# Mutating a nanobody against D-ribose pyranase

Target, D-ribose pyranase from Aeromonas salmonicida: MKRGVLLNAPLSALVAQMGHTDEITVCDAGLPIPAGPERIDLALMAGTPNLQTVLKALLTDLVVEKVIMASEIKLISPDTHQALLDQIETHSLEQGKPIAIEYCLHEEFKTRSRQSKAIVRSGEITPYANLILCAGVAF

Starting nanobody, numbered sequentially: DVQLVESGGGVVQPGGSLRLSCVASGYTDSIHSVGWYRQAPGKEREKVAHILSSGKKLYADSAKGRFTISRDESKNTVYLQMNSLRPEDTAAYYCRAYDYETGVAYWGQGTLVTVSS

This is the structural model for those sequences.
């Protein structure tokens, strides 16, 4: 079997193909997914896998320089927002490089997600629990 | 301009204690993550302890149970209480602050800790 945290074949291939500034959207179960980006649907049932679980798997092998979230998450889903901030801060420390956090309106977030290499759908059902990961470099 | 000034380093015997201070000036609303790193001679700089934006505290395995990080927001000061010091804790200790909006990390000049008998 594959060693390490990330076992999922499509996600492993995606992470391996990420170049500097390439983007991945990780979304809740309800986010509209446009044509263009590769659709990777991991949603099994409501809540499973949740967003933080999918993010943990992706971050194990990915250098991130920026994360984009919808501003609405701050007021509508504050506990989820704080949990995602903690997860991003922890990854910044582990990779040894800072991660910038950018906010935009949800409508702009949806438009930006069209530029992603892939959109990874989780079973997350918390409102506005979506983020775009912008890949950095290890060197 | 964010500036960080460490203090409280010195020479101490094994089993002793020191408290390091990191005073920040020019602090902006976007700086939320603050922590301590150390670098022993001939070694890479390593993480010691951090306070996340939530207030959650993270410790390196080498520091757990012996070191405590804390923050006094009224004084813009982060502390590292180091107890049960060992010779392997000998290092220069650096304060780091992180700005989420710019992705910029700020470092202090360091304070030297020497643990020897």
């Amino acid at each position: 079997m594959k060693r390490g945290v990330l076992l999922n074949a499509p996600l492993s291939a995606l992470v391996a193909q990420m170049g500097h500034t390439d983007e991945i959207t990780v979304c809740d179960a309800g986010l509209p997914i446009p044509a263009g980006p590769e659709r990777i649907d991991l949603a099994l049932m409501a809540g499973t896998p949740n967003l933080q679980t999918v993010l943990k798997a992706l971050l194990t092998d990915l250098v991130v320089e920026k994360v984009i979230m919808a501003s609405e998450i701050k007021l509508i889903s504050p506990d989820t927002h704080q949990a995602l901030l903690d997860q991003i801060e922890t990854h910044s420390l582990e990779q040894g490089k800072p991660i910038a956090i950018e906010y935009c309106l949800h409508e702009e977030f949806k438009t930006r997600s069209r530029q992603s290499k892939a959109i990874v759908r989780s079973g997350e059902i918390t409102p506005y629990a979506n983020l775009i990961l912008c890949a950095g470099v290890a060197f | 301009d964010v500036q960080l000034v460490e203090s409280g380093g010195g020479v101490v015997q094994p089993g002793g204690s020191l408290r390091l201070s990191c005073v920040a000036s020019g602090y902006t609303d976007s700086i939320h993550s603050v922590g301590w790193y150390r670098q022993a001679p001939g070694k890479e700089r390593e993480k010691v302890a951090h306070i996340l934006s939530s207030g959650k505290k993270l410790y390196a395995d080498s520091a757990k149970g012996r070191f405590t990080i804390s923050r006094d927001e009224s004084k813009n000061t982060v502390y590292l209480q180091m107890n049960s010091l060992r010779p392997e804790d000998t290092a220069a200790y650096y304060c780091r602050a992180y700005d989420y909006e710019t992705g910029v990390a700020y470092w202090g000049q360091g304070t030297l800790v020497t643990v020897s008998s």

All structures and effects on binding described here were predicted by computation, and none was measured.

## Step 1: Y100F + G103S

In the binder's CDR3, Y100 lay against target I101, their backbones hydrogen-bonded, while G103 grazed target A100. The variant scored far below the starting design. It could not be placed reliably, leaving no contacts to explain the loss.

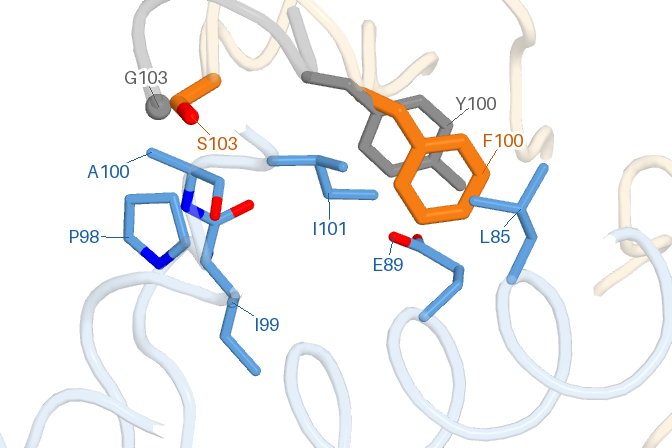
Y100F + G103S near target P98, A100 and I101, with old side chains gray, new ones orange and target residues blue. Throughout, dashed lines are the polar contacts of just the one model drawn; a bond that most other predictions lack is treated as absent in the text.

## Step 2: Y98A

CDR3 residue Y98 rested on target P98 and I99 and hydrogen-bonded to the latter's backbone. With alanine, the modelled interface improved greatly, and this became the current lead. A98 made no lasting contact, but binder Y100 now also reached target E89. Removing the bulky ring may have let the loop settle better.

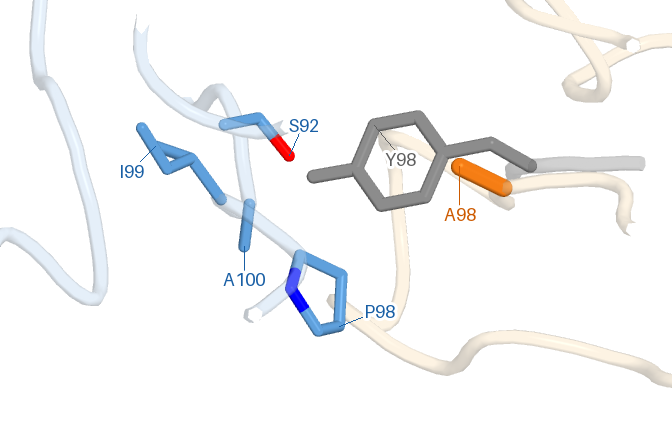
Y98A beside target S92, P98 and I99.

## Step 3: L52H + Y100H

L52 in CDR2 lay against the target helix at D86 and E89; binder Y100 touched target E89 and I101. The paired histidines scored far below the current lead. No dependable pose emerged, and this step alone could not apportion the blame.

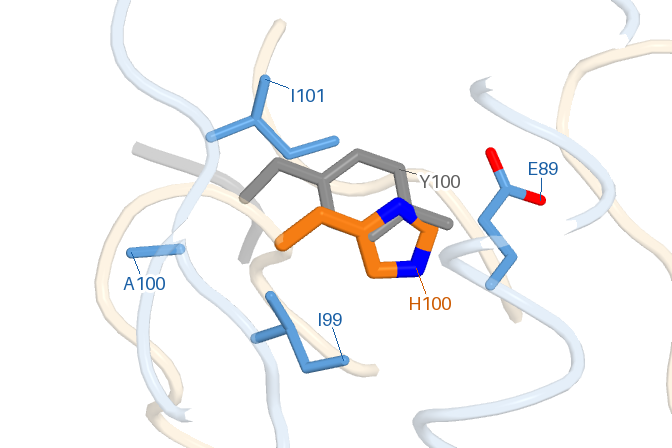
Y100H overlaid on the lead's pose, near target E89 and I101.

## Step 4: A98L

Leucine replaced binder A98, which had no persistent partner. The modelled interface deteriorated. L98 only brushed target S92 and P98. With both leucine and tyrosine behind alanine, this position seemed to favor a small side chain.

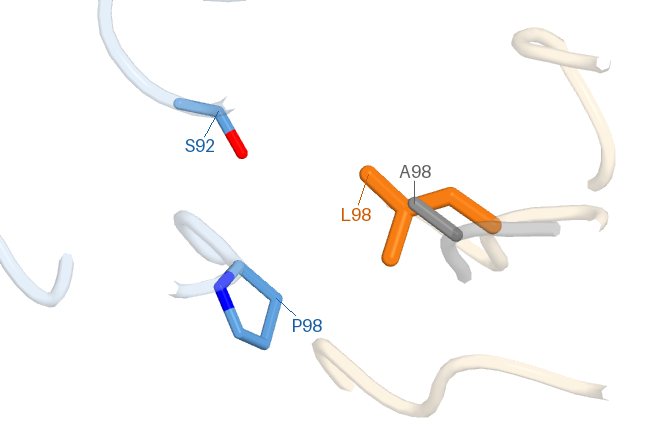
A98L beside target S92 and P98.

## Step 5: Y100H

Binder Y100, in contact with target E89 and I101, was now changed alone. The variant scored about level with the current lead and was not kept. Histidine preserved the packing and backbone bond with target I101, although its packing on target E89 and that of binder K47 on target L93 lapsed. This tolerance cast suspicion on L52H in step 3.

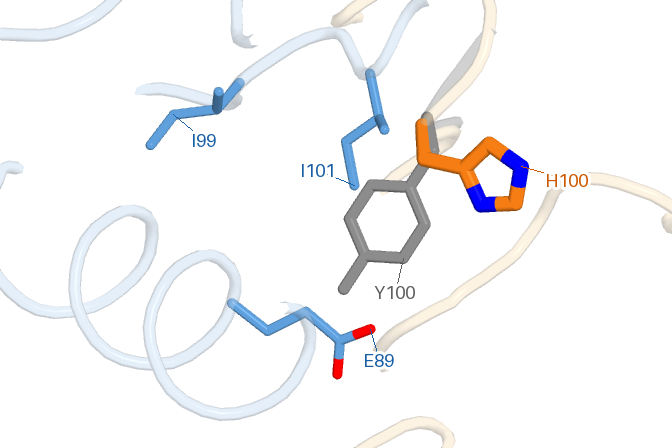
Y100H with target E89, I99 and I101.

## Step 6: S54A + A105F

S54 in CDR2 touched target Q82 and hydrogen-bonded to target D86; A105 in CDR3 just reached target P98. The pair scored above the current lead and replaced it. F105 spread across the target loop at G96, K97 and P98. Binder positions 53 and 54 lost hydrogen bonds to target Q82 and D86 respectively, while binder K56 settled against D86. The new aromatic packing plausibly outweighed those losses, though neither mutation was tested alone.

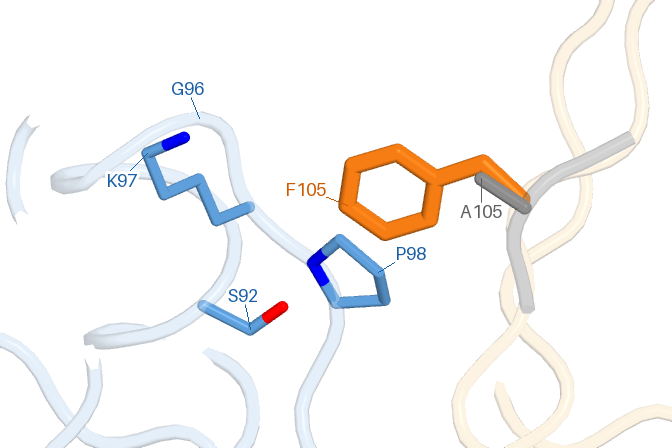
A105F beside target G96, K97 and P98.

## Step 7: L52K + F105Y

Binder L52 leaned on target D86 and E89, and binder F105 covered the target loop. The modelled interface deteriorated sharply, with no trustworthy pose. Despite the nearby acids, lysine may have been a poor substitute for leucine's packing, or tyrosine's hydroxyl may not have fitted.

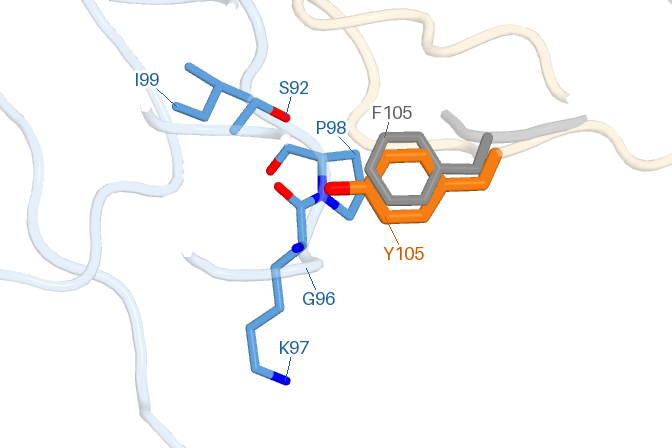
F105Y overlaid on the lead's pose, near target G96, K97 and P98.

## Step 8: K56R + G103V

K56 in CDR2 rested on target D86, and binder G103 skimmed target P98, I99 and A100. This variant scored far below the current lead. Valine pressed against target P98 and A100, but R56 made only glancing contacts and binder F105 lost target G96. A branched side chain may have crowded CDR3.

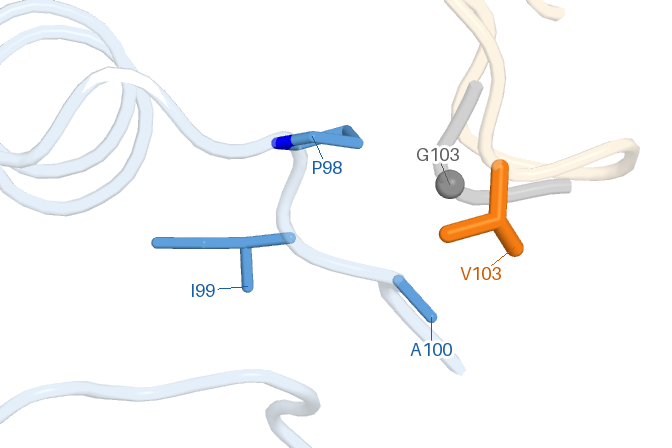
G103V with target P98, I99 and A100.

## Step 9: H32N + A54N

H32 in CDR1 had no stable target contact, while binder A54 touched target Q82. With two asparagines, the modelled interface deteriorated badly. The binder's placement was uncertain, so the cause remained unclear.

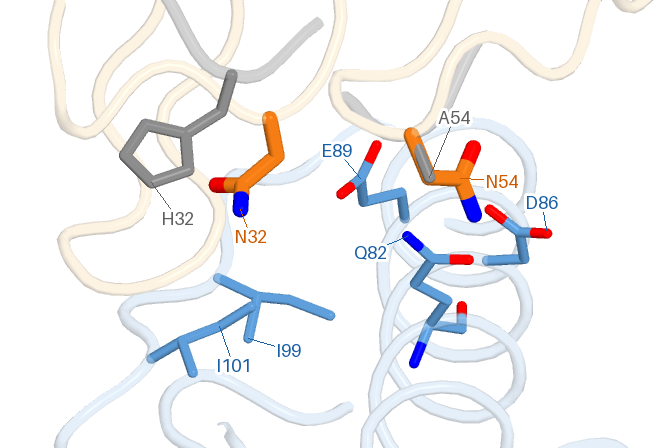
H32N + A54N overlaid on the lead's pose, near target Q82, D86 and E89.

## Step 10: Y100K + G103Y

Binder Y100 engaged target E89 and I101, and binder G103 lightly met target P98 through A100. The result scored far below the current lead. In a shifted pose, binder Y103 reached target P98, but K100 had no steady partner. Framework K47 traded target L93 for a salt bridge to target E94, apparently too little compensation.

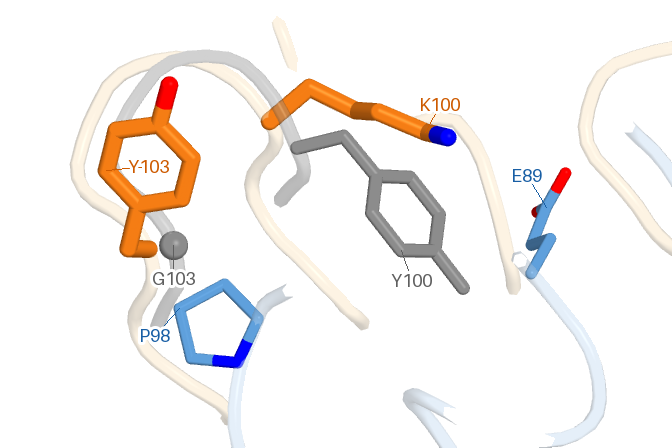
Y100K + G103Y near target E89 and P98, with the old binder overlaid on the new pose.

## Step 11: S53L + F105V

S53 in CDR2 hydrogen-bonded to target E89 through both side chain and backbone; binder F105 lay on the target loop. The modelled interface deteriorated steeply. The binder moved, bringing L53 to target Q82 and D86, and CDR1 to target E89. V105 fell short of the loop, and Y100 lost its backbone bond. Removing both hydroxyl and ring probably released two anchors.

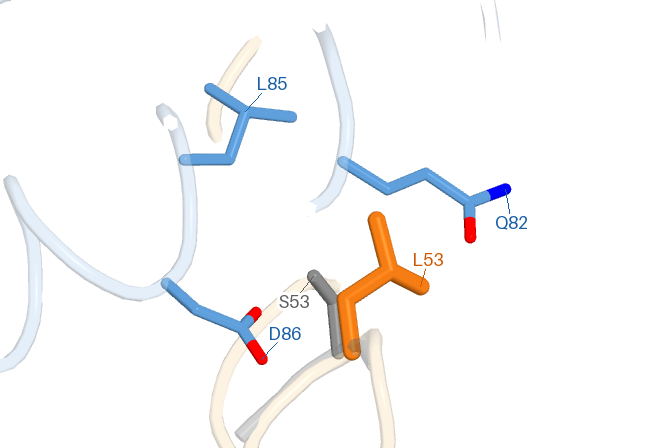
S53L near target Q82, L85 and D86, with the old binder overlaid on the new pose.

## Step 12: L52E + S53G

Between them, binder L52 and S53 held the target helix at D86 and E89. Their replacements scored far below the current lead and gave no reliable pose. Glutamate could have been repelled by those acids, while glycine removed a hydrogen-bonding hydroxyl.

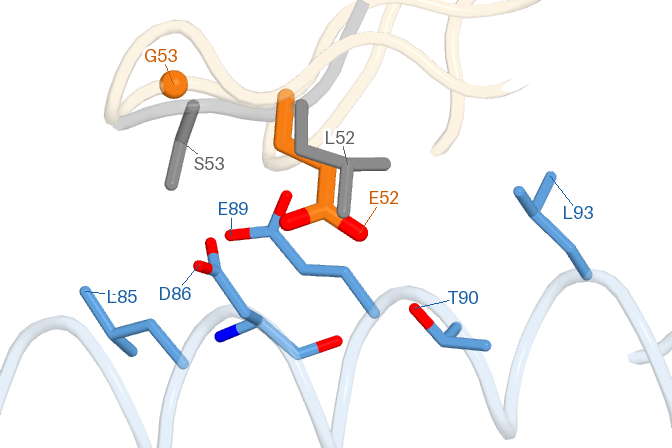
L52E + S53G overlaid on the lead's pose, near target D86 and E89.

## Step 13: D99E + Y100K

In CDR3, D99 grazed target I99, and Y100 contacted target E89 and I101. The modelled interface deteriorated greatly. E99 found no lasting partner, and K100 only brushed target I101, without the backbone bond. Loosened pairing with the target strand was a likely cause.

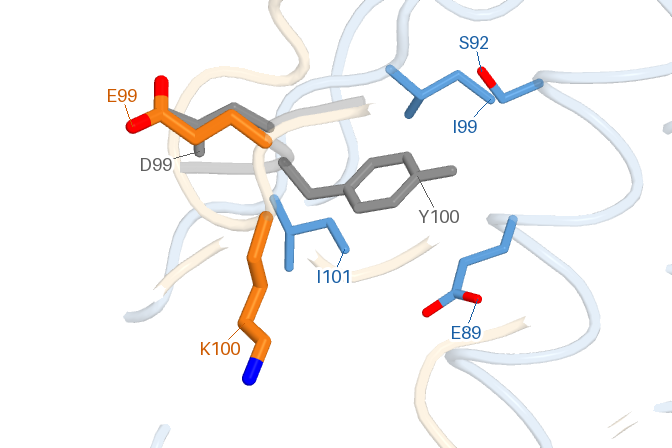
D99E + Y100K with target E89, I99 and I101.

## Step 14: L52G + S53D

Binder L52 sat against target D86 and E89, with binder S53 bonded to the latter. The double mutant scored far below the current lead. No convincing pose was found; plausibly, glycine gave up packing while aspartate set a negative charge against the acidic helix.

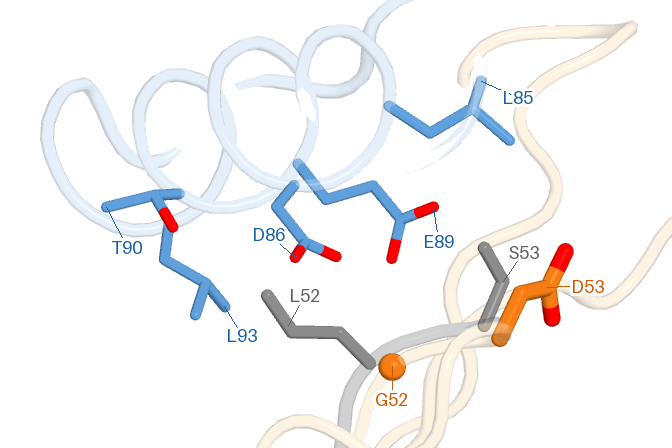
L52G + S53D overlaid on the lead's pose, near target D86 and E89.

## Step 15: L58I + F105M

L58 in CDR2 skimmed target T90 and L93, while binder F105 spanned target G96 through P98. The modelled interface deteriorated markedly. I58 gained packing on target T90, but M105 retained only P98, suggesting that a flexible chain covered the loop less well than a flat ring.

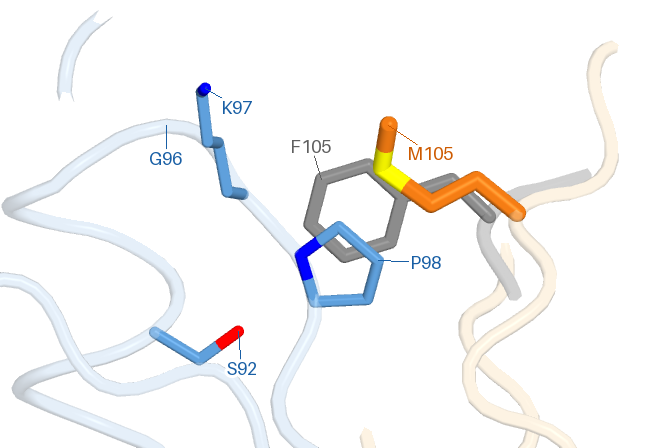
F105M beside target G96, K97 and P98.

## Step 16: A54G + E101S

Binder A54 rested on target Q82, and E101 in CDR3 just reached target A100. The modelled interface improved, and both mutations entered the current lead. G54 only brushed target Q82, S101 grazed target I101, and binder K56 left target D86. These contacts did not explain the gain; backbone freedom or reduced negative charge may have helped.

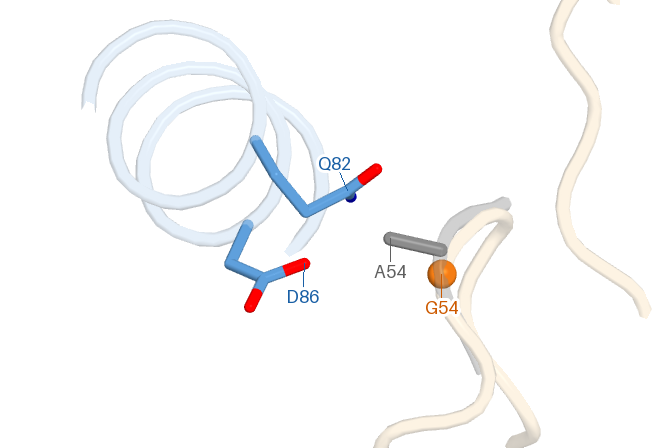
A54G beside target Q82 and D86.

## Step 17: Y100K

Binder Y100, still against target E89 and I101, was changed to lysine alone. The variant scored below the current lead. K100 kept the packing and backbone bond with target I101 but lost E89, which binder H32 picked up. Binder I31 also lost target L85 and Y103. Since histidine had been tolerated, a ring seemed preferable here.

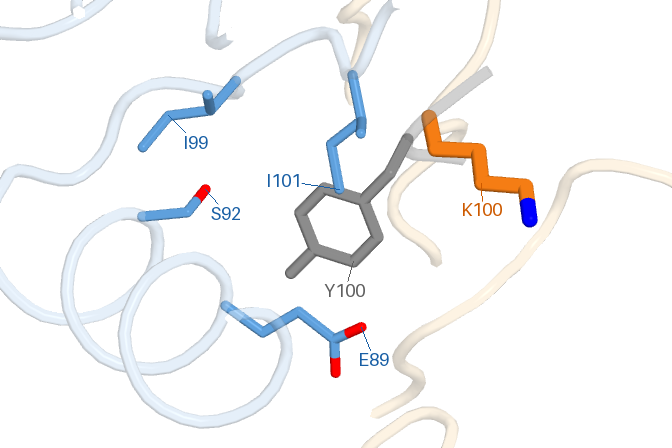
Y100K with target E89, I99 and I101.

## Step 18: R96K

R96, at the base of CDR3, made marginal contact with target L93. Lysine scored about level with the current lead and was not adopted. It met the same leucine just as lightly, consistent with a peripheral site accepting either positive side chain.

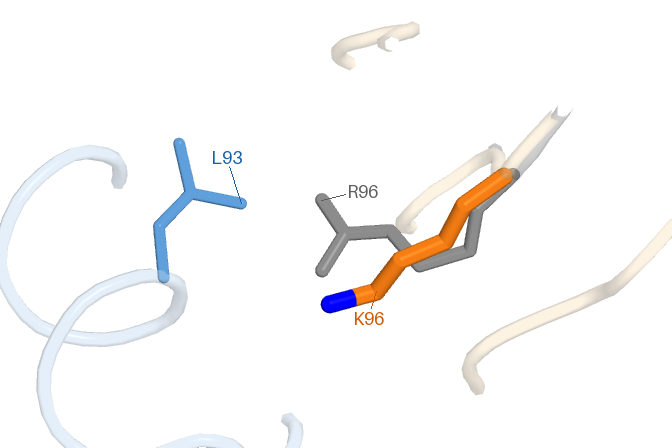
R96K beside target L93.

## The final design and the target's preferences

The best design came from step 16. It carried S54G + Y98A + E101S + A105F relative to the starting nanobody, scored far above it, and had a confidently predicted interface.

Final sequence: DVQLVESGGGVVQPGGSLRLSCVASGYTDSIHSVGWYRQAPGKEREKVAHILSGGKKLYADSAKGRFTISRDESKNTVYLQMNSLRPEDTAAYYCRAADYSTGVFYWGQGTLVTVSS

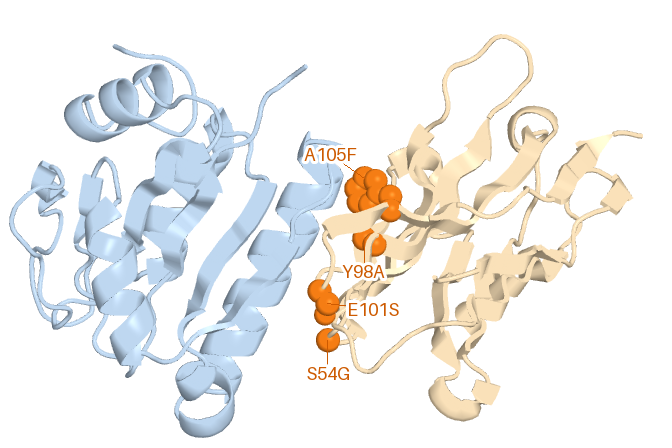
The final complex, with the target pale blue, the binder pale orange and side chains differing from the start as orange spheres.

Along the target helix, the predictions favored keeping hydrophobic binder L52 against D86 and E89, and the small hydrogen-bond donor S53 at E89, although neither was mutated alone. Binder K47 and H50 held target L93, while binder I31 covered target L85 and Y103.

In CDR3, they favored a ring at position 100, backbone-bonded to target I101, and phenylalanine at 105 across the target's G96–P98 loop. Small residues completed the fit: alanine at binder position 98 and, on the weaker evidence of paired mutations, glycine at 54 and 103 and serine at 101.

The predictions disfavored bulk at binder position 98 and lysine at 100. Every pair that replaced binder L52, S53, G103 or F105 also scored far below its lead, even when it formed new contacts.